# Reshaping an antibody interface against janus-B

The target is sex-regulated protein janus-B from Ixodes, possibly a single domain of it.

Target sequence: MSAASFESIPTVKLDNGRFKYILIKVHDKNDDSRTKLIVRGSAGAAYHSDIFDSESAKIEAIQGLELECLGGGRIIHNPDRKEIKVFGYSQGYGQADHSKTVEILKNFYPNYDSITFSNEGY

Starting antibody Fv, numbered sequentially along each chain: VH: DVQLVESGGGLVQPGGSRKLSCAASGFTFSDYNMHWVRQAPEKGLEWVAYINKIRGSTYYADTVKGRFTISRDNPKNTLFLQMTSLRSEDTAMYYCARMSEYEHTDSYGLDVWGAGTTVTVSS VL: DIQLTQSPASLAVSLGQRVTISCRASESVTDMDDSYLQWYQQKPGQPPKLLIYAATNLHSGVPARFSGSGSGTDFSLNIHPVEEDDIAMYFCQQTDELPQTFGGGTKLEIK

Folding the sequences together gives this model.
């Protein structure tokens, strides 16, 4: 499998507004040292499993890659205010480690005014 | 047949500890998220805790957080609830329950329940 | 926390009649078309039994005389026709937010 294919997988894909999200681990079955955490959220997805199934269909078509859902939640993304809030859980996948999600999002959106998470109310 | 059997209940003094067990049979235990739900005498149902099948992550109601620990032993098909610092308000029937998974929804129900085990906290 | 208010708290009906039990959530428990609301039946001396998941879907093995409806904050369990086997407590449950919560229950009796 090409290293370029693994490296080309976007780290973050989020819509605007309020939507479900999942935190995914991408694993190269042929190289245990090659793993990548990716964040996926879609306003068009009714279910957390829709997001995972869609991403699995795209990424696992690349030979040698395997996905693991590390949990989910919801995101409010307001690009006009440069704000992201990460919260909630997935009943089936569990609550993602939102602090890891926020770390990833801060790196991807370095000019945002506020990127925060809550496991409960705050 | 799919079955859940709780054990470990009984009488305990306030401040005491108790460990409940739930033995599962008739299904692949490691494939399911598992829950504890309790019901005080002549009262409604209260969700207590659940443990996720994928990573073993645990979640608790605020009323038990810090005092109760849910865990699982997948090779032995057993779910546990370790209870400490017990209070009179913890007196209840404790149910072990299995969470179903359905296509085309994120909204799952508890489709298999045990008969329950009673914990009575009394001085 | 999301509070679920069930009504009525109890009712008695004749065999063959229709029963409607209401569950009202303090906040919406619907996201897009998925409603995070379940219904359970609990007969005396028994554990709860799942009837309806996702507000409207009948769990396997549950008779077709049970049905669920609603979205947002207002949900209903319908039983028609009522049979003797339906004498029980009925509970709704939301799983939209942690902690998960149940309604206070509705007692159904046959008069």
């Amino acid at each position: 499998m090409s290293a370029a294919s693994f490296e080309s997988i976007p780290t973050v894909k989020l819509d605007n507004g309020r939507f479900k999200y999942i935190l995914i681990k991408v694993h190269d079955k042929n190289d245990d040292s090659r793993t990548k955490l990716i964040v996926r959220g879609s306003a068009g997805a009714a279910y957390h499993s829709d997001i995972f199934d869609s991403e699995s269909a795209k990424i696992e078509a690349i030979q040698g890659l395997e996905l693991e859902c590390l949990g989910g939640g919801r995101i409010i993304h307001n690009p006009d205010r440069k704000e992201i809030k990460v919260f909630g859980y997935s009943q089936g996948y569990g609550q993602a480690d939102h602090s890891k999600t926020v770390e990833i999002l801060k790196n991807f959106y370095p000019n945002y005014d506020s990127i925060t998470f809550s496991n409960e109310g705050y | 047949d799919v079955q859940l059997v709780e054990s470990g209940g009984g009488l305990v003094q306030p401040g005491g500890s108790r460990k409940l067990s739930c033995a599962a049979s008739g299904f692949t235990f490691s494939d399911y998220n598992m829950h504890w739900v309790r019901q005080a005498p002549e009262k409604g149902l209260e969700w207590v805790a659940y443990i996720n099948k994928i990573r073993g992550s645990t979640y608790y109601a605020d009323t038990v957080k810090g005092r109760f620990t849910i865990s699982r032993d997948n090779p032995k098909n057993t779910l546990f609830l370790q209870m400490t610092s017990l209070r009179s308000e913890d007196t209840a029937m404790y149910y072990c329950a299995r969470m179903s998974e359905y296509e085309h929804t994120d909204s799952y129900g508890l489709d298999v329940w045990g008969a329950g085990t009673t914990v009575t906290v009394s001085s | 926390d999301i509070q679920l208010t069930q009504s009525p708290a109890s009712l008695a009906v004749s065999l063959g009649q229709r029963v409607t039990i209401s569950c009202r959530a303090s906040e919406s428990v619907t996201d897009m078309d998925d409603s995070y609301l379940q219904w359970y039946q609990q007969k005396p001396g028994q554990p709860p039994k799942l009837l309806i998941y996702a507000a409207t879907n009948l769990h396997s093995g549950v008779p077709a005389r049970f049905s669920g409806s609603g979205s947002g904050t207002d949900f209903s369990l319908n039983i028609h026709p009522v049979e003797e086997d339906d004498i029980a407590m009925y509970f709704c449950q939301q799983t939209d937010e942690l902690p998960q919560t149940f309604g206070g229950g509705t007692k159904l009796e046959i008069k």

All structures and binding outcomes here are computed predictions, with no affinity measurements behind them.

## CDR-L3 and the polar contacts

Round 1 tries VL Glu97Leu in CDR-L3, where the glutamate only grazes target Tyr89. Predicted binding is improved, and this variant becomes the baseline. The leucine rests against target Phe87 and Gly121, and neighboring VL Leu98 gains a backbone hydrogen bond to Gly121. A nonpolar side chain probably suits this aromatic surface better than a carboxylate, which is costly to remove from water.

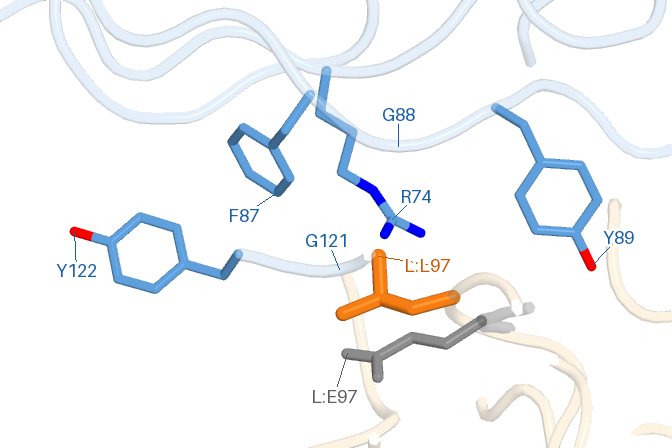
VL Glu97Leu near target Phe87, Tyr89 and Gly121, with the old side chain gray, the new one orange and target residues blue. Throughout, dashed lines are the polar contacts of just the one model drawn; some don't hold up in repeat predictions, and the text doesn't count them.

Round 2 combines VH Asn52Asp/VH Asp106Ser/VL Tyr36Arg. On the target, VH Asn52 hydrogen-bonds to the Gly92 backbone and VL Tyr36 to Lys20, while VH Asp106 forms a salt bridge with Lys20 and hydrogen bonds with His48 and Gln91. The variant scores far below the baseline. It cannot be placed reliably on the target, so its contacts are unknown. Removing an acid and adding a base beside Lys20 is plausibly unfavorable, though no swap can be blamed individually.

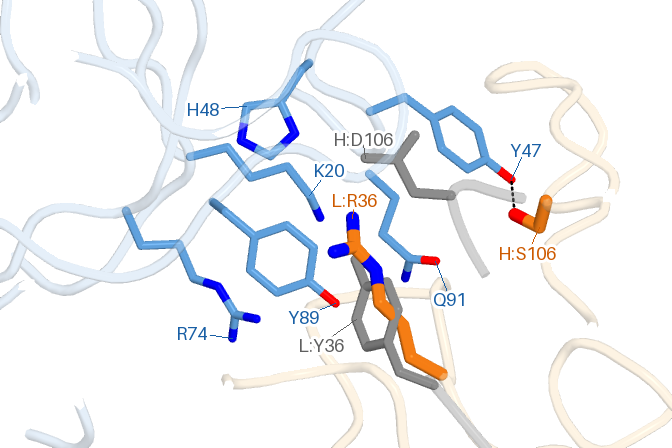
VH Asp106Ser/VL Tyr36Arg with target Lys20, Tyr47, His48 and Gln91.

## The heavy-chain loops

Round 3 makes VH Tyr59Met in CDR-H2. The tyrosine lies against target Gly94 and Gln95 and hydrogen-bonds to the Gln95 backbone. Predicted binding is greatly improved, and the swap is kept. Methionine gives up that bond but touches target Tyr89 as well as Gln95, while VH Tyr50 trades its contact with Tyr89 for a hydrogen bond to the Gly94 backbone. The slimmer, flexible side chain may let this target loop settle more closely against the antibody.

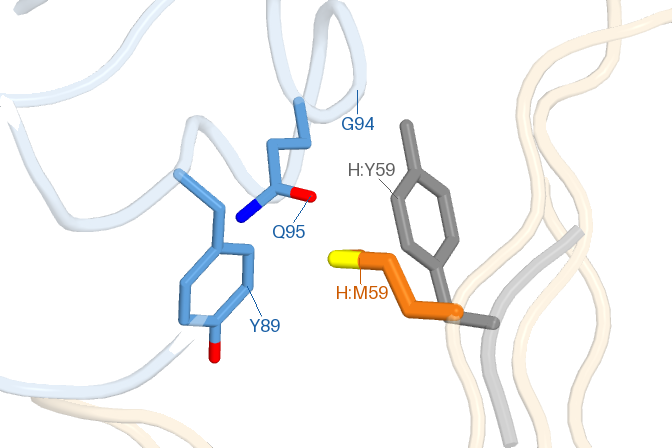
VH Tyr59Met beside target Tyr89, Gly94 and Gln95.

Round 4 tests VH Arg55Asn, replacing an arginine that has no lasting contact with the target in the current model. The result scores below the baseline, so arginine stays. The asparagine only brushes target Cys69, Leu70 and Tyr93, and these contacts do not explain the decline.

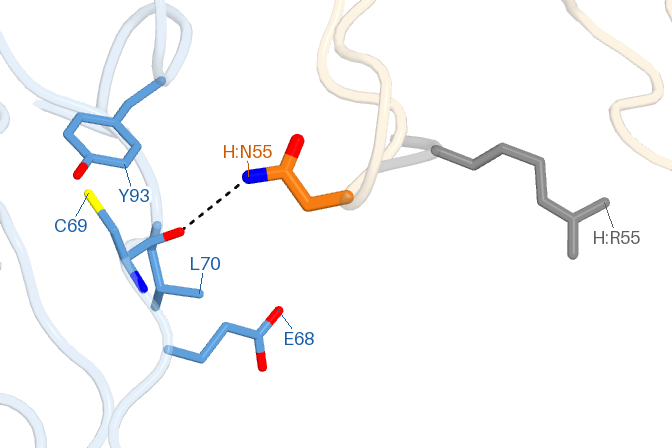
VH Arg55Asn near target Glu68, Cys69, Leu70 and Tyr93, with the old binder laid onto the new pose.

Round 5 pairs VH Ser107Leu/VL Asp33Gly. The serine, in CDR-H3, lightly touches target Gln91; the aspartate, in CDR-L1, has no regular partner. The pair scores above the baseline, and both swaps carry forward. VH Leu107 and nearby VH Thr105 now lie against target Tyr47, while VL Gly33 stays out of contact. Covering the aromatic ring is a likely source of the gain, although a contribution from the glycine cannot be excluded.

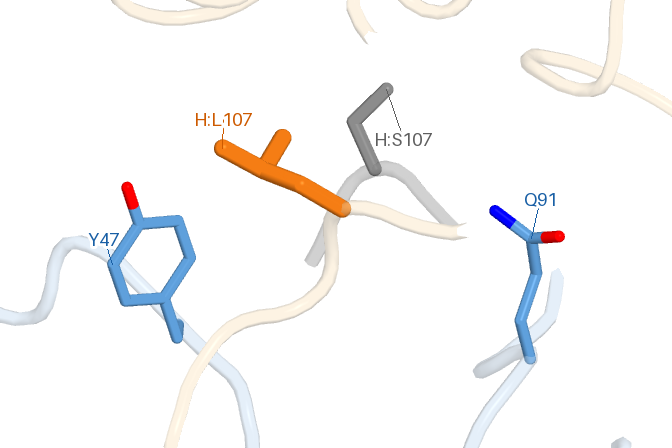
VH Ser107Leu with target Tyr47 and Gln91.

Round 6 introduces VH Ile54Asp/Arg55Asn/Ser57Asn. In this baseline VH Ile54 has no consistent contact, and VH Ser57 skims target Tyr93 and Gly94. VH Arg55 now forms a salt bridge with target Glu68 and a hydrogen bond to the Leu70 backbone.

Predicted binding is improved, making this the new baseline. VH Asn55 hydrogen-bonds to the backbone of target Cys69 and Tyr93, and VH Asn57 to that of Leu70 and Gln95; VH Asp54 finds no steady partner. Amides can both donate and accept hydrogen bonds, which suits exposed backbone. Since Arg55Asn alone scored lower in round 4, its value seems to depend on its surroundings.

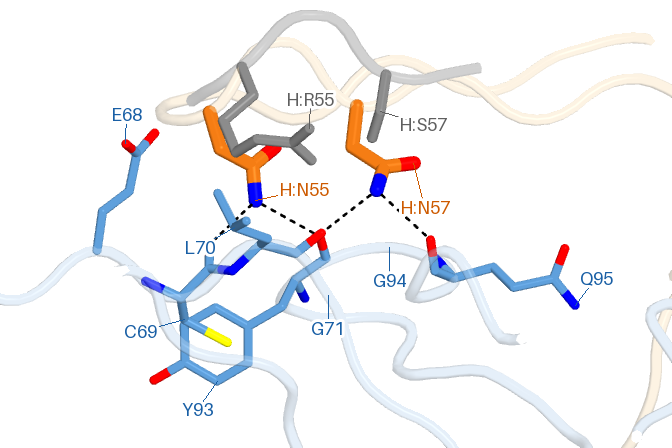
VH Arg55Asn/Ser57Asn with target Glu68, Cys69, Leu70, Tyr93, Gly94 and Gln95.

Round 7 examines VH His104Trp/VL Asp34Tyr. The histidine hydrogen-bonds through its backbone to target Ser49, and the aspartate makes glancing contact with target Tyr47. Predicted binding is sharply reduced, and neither swap is kept. VL Tyr34 meets target Ala46 and Tyr47, but VH Trp104 loses the Ser49 bond and only grazes Tyr47. The added bulk may crowd this region, though the two effects cannot be separated.

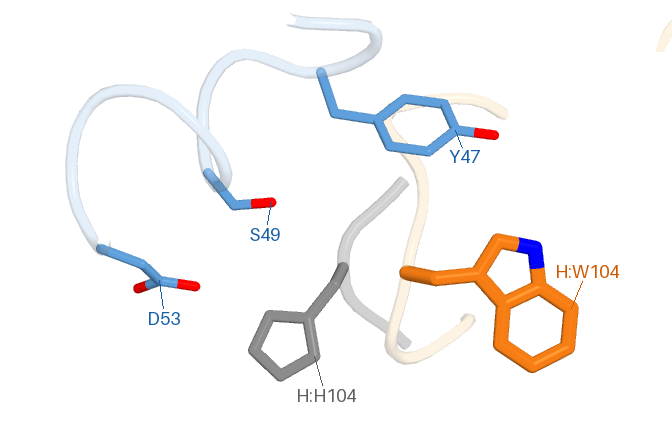
VH His104Trp near target Tyr47, Ser49 and Asp53.

Round 8 makes the reversion VH Asn55Arg, removing the amide that bonds to the backbone of target Cys69 and Tyr93. It scores below the baseline and is dropped. The arginine finds no stable partner, and VH Asn52 loses its contacts with target Gly92 and Tyr93. Read alongside round 4, this suggests that asparagine is preferred at VH 55 once the surrounding loop can support its hydrogen bonds.

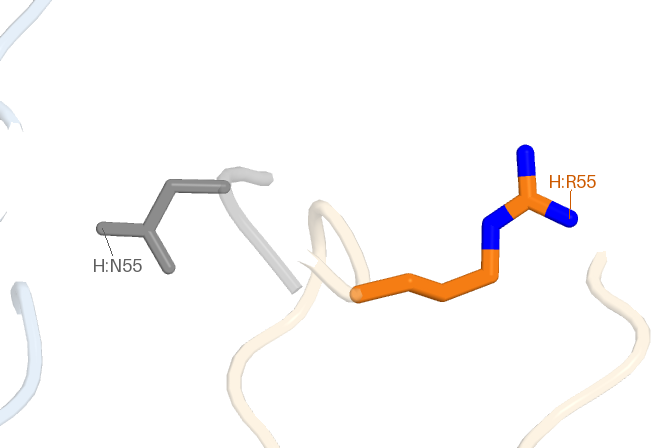
VH Asn55Arg, with the old binder laid onto the new pose and no target residue close enough to be drawn.

## The light-chain loops and their heavy-chain partners

Round 9 applies VH Asn57Lys/VL Met32Gly/VL Leu97Tyr. The asparagine bonds to the backbone of target Leu70 and Gln95, the methionine lies across target Phe19, Lys20 and Arg74, and the leucine meets target Phe87 and Gly121. Predicted binding is reduced, so the baseline stands. VH Lys57 makes only faint contacts, VL Gly32 makes no persistent ones, and VL Tyr97 shifts from Phe87 toward Gly121 and Tyr122. Lost hydrogen bonds, lost nonpolar contact or both could be responsible.

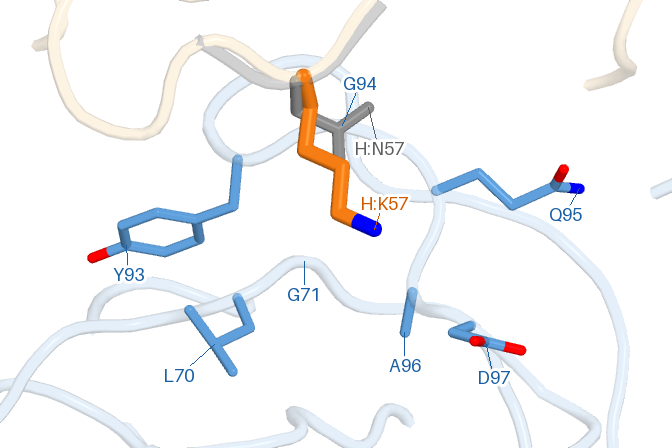
VH Asn57Lys near target Leu70, Tyr93, Gly94 and Gln95.

Round 10 tries VL Tyr36Gly, at a CDR-L1 tyrosine that hydrogen-bonds to target Lys20. The variant scores below the baseline and is set aside. Glycine cannot reach the lysine, and VL Met32 also loses touch with target Phe19. The tyrosine probably both supplies a polar partner and supports the surrounding loop.

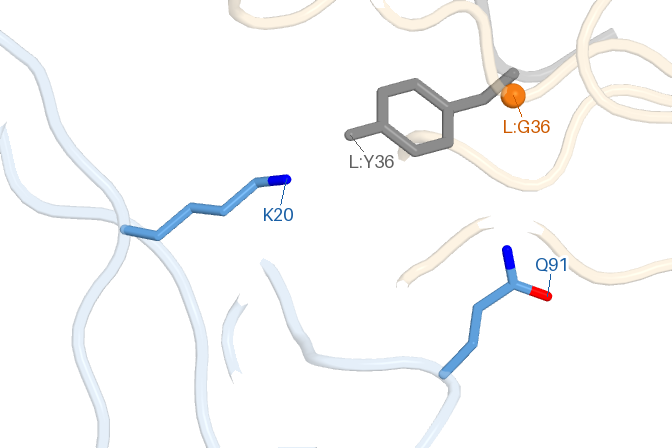
VL Tyr36Gly with target Lys20 and Gln91.

Round 11 joins VH Asn57Asp/VL Leu98Asn. The asparagine holds the backbone of target Leu70 and Gln95, while the leucine leans on target Tyr89 and shares a backbone hydrogen bond with Gly121. Predicted binding is greatly reduced, and the baseline is retained. The variant's position on the target is too uncertain to assign contacts. Aspartate cannot donate side-chain hydrogen bonds as asparagine does, and an amide is a poor substitute for leucine against a ring; either change could matter.

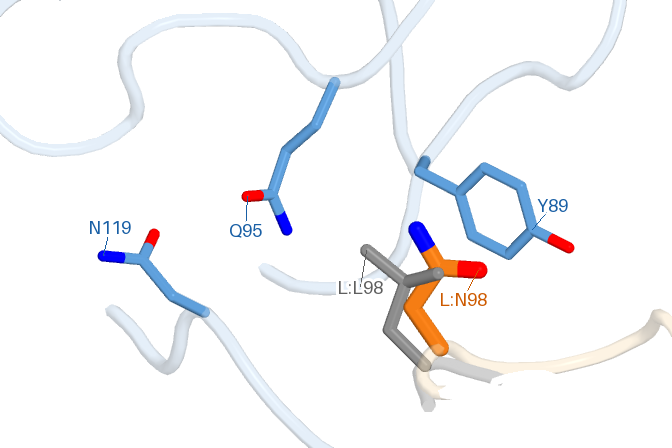
VL Leu98Asn near target Tyr89, Gln95 and Asn119, with the variant laid onto the earlier design's pose.

Round 12 tests VH His104Phe/Asp106Phe. The histidine's backbone bonds to target Ser49, and the aspartate links target Lys20, Tyr47, His48 and Gln91. This pair scores far below the baseline and is discarded. No dependable model of the complex emerges. Phenylalanine at VH 106 can form neither the salt bridge nor the side-chain hydrogen bonds. Round 2 also removed this aspartate and fared badly, which suggests that it matters, although it is never changed alone.

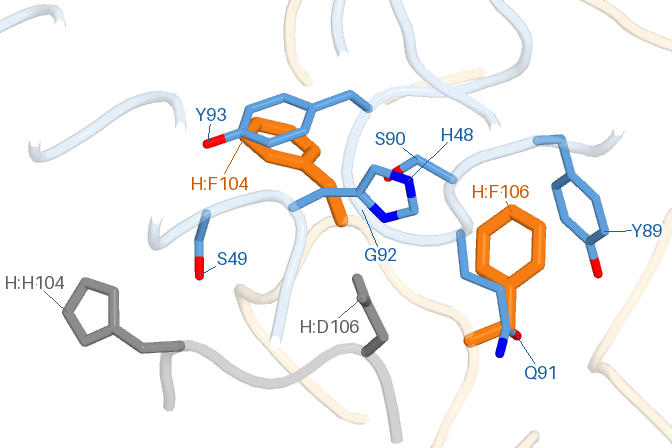
VH His104Phe/Asp106Phe near target His48, Ser49 and Gln91, with the variant laid onto the earlier design's pose.

Round 13 makes VL Asp96Asn in CDR-L3. The aspartate holds target Arg74 through a salt bridge and a backbone hydrogen bond. Predicted binding is essentially unchanged, and the baseline keeps its aspartate. Asparagine preserves the backbone bond and replaces the salt bridge with a hydrogen bond, so the charge itself appears dispensable.

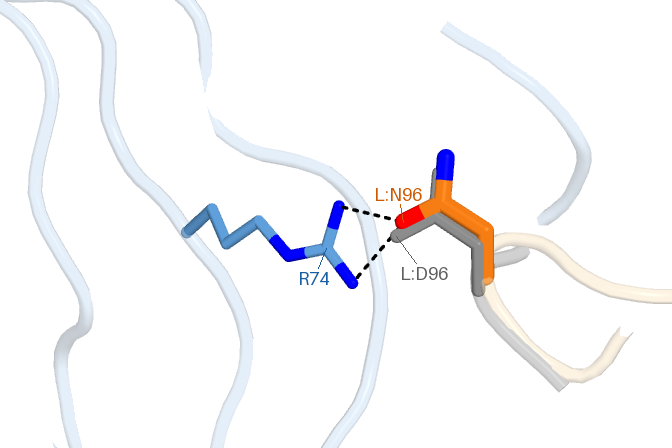
VL Asp96Asn beside target Arg74.

Round 14 combines VL Met32Tyr/Asp96Ile. The methionine covers target Phe19, Lys20 and Arg74, and the aspartate pairs with the same arginine. The variant scores below the baseline and is not adopted. VL Tyr32 turns toward target Ala43, Ala45 and Ala46, while VL Ile96 retains only the backbone bond to Arg74. Leaving the arginine with less packing and one fewer polar partner may explain the decline, but neither swap is isolated.

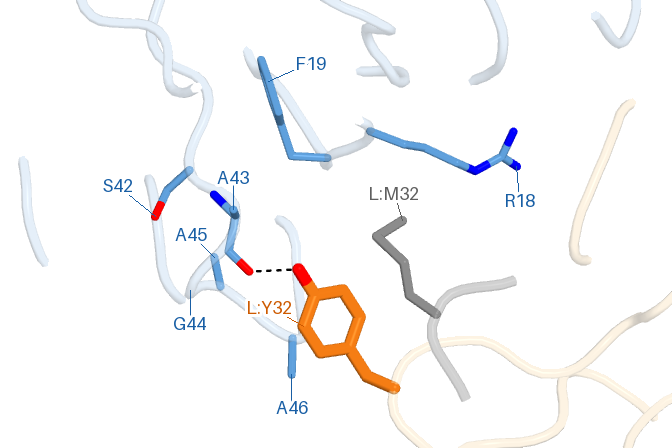
VL Met32Tyr with target Phe19, Ala43, Ala45 and Ala46.

## The whole interface

The best design is the baseline from round 6, carrying VH Ile54Asp/Arg55Asn/Ser57Asn/Tyr59Met/Ser107Leu and VL Asp33Gly/Glu97Leu. It scores far above the starting antibody, and its interface is modelled with confidence.

Final sequences: VH: DVQLVESGGGLVQPGGSRKLSCAASGFTFSDYNMHWVRQAPEKGLEWVAYINKDNGNTMYADTVKGRFTISRDNPKNTLFLQMTSLRSEDTAMYYCARMSEYEHTDLYGLDVWGAGTTVTVSS VL: DIQLTQSPASLAVSLGQRVTISCRASESVTDMGDSYLQWYQQKPGQPPKLLIYAATNLHSGVPARFSGSGSGTDFSLNIHPVEEDDIAMYFCQQTDLLPQTFGGGTKLEIK

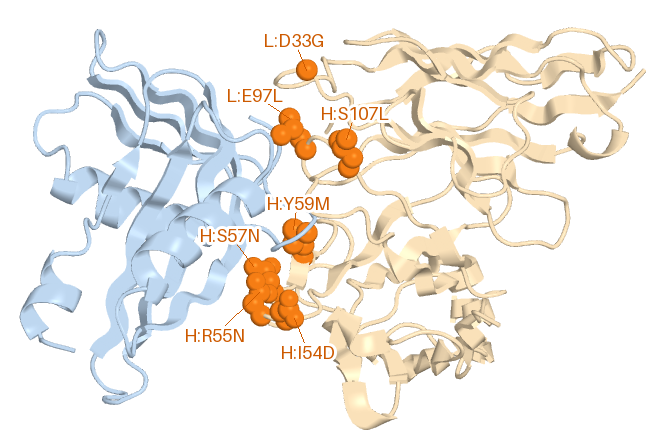
The final complex, with the target pale blue, the binder pale orange and side chains that differ from the start shown as orange spheres.

The predictions favor a binder that grips the target loop from Tyr89 to Gln95, largely through its backbone. VH Asn33, Tyr50, Asn52, Asn55 and Asn57 provide neutral hydrogen-bonding groups, with the last two also reaching target Cys69 and Leu70. Flexible methionine is preferred to tyrosine at VH 59.

The target's aromatic rings appear to want aliphatic partners: VL Leu97 for Phe87, VL Leu98 and VH Met59 for Tyr89, VH Leu107 for Tyr47, and VL Met32 for Phe19. Target Lys20 is well served by VH Asp106 and VL Tyr36, whereas Arg74 accepts either an acid or an amide at VL 96.

The models argue against stripping Lys20 of its partners or restoring arginine at VH 55 in the remodelled loop. They also caution against charge at VH 57, large aromatics at VH 104 and 106, and replacing VL Met32, though that evidence comes only from combined swaps.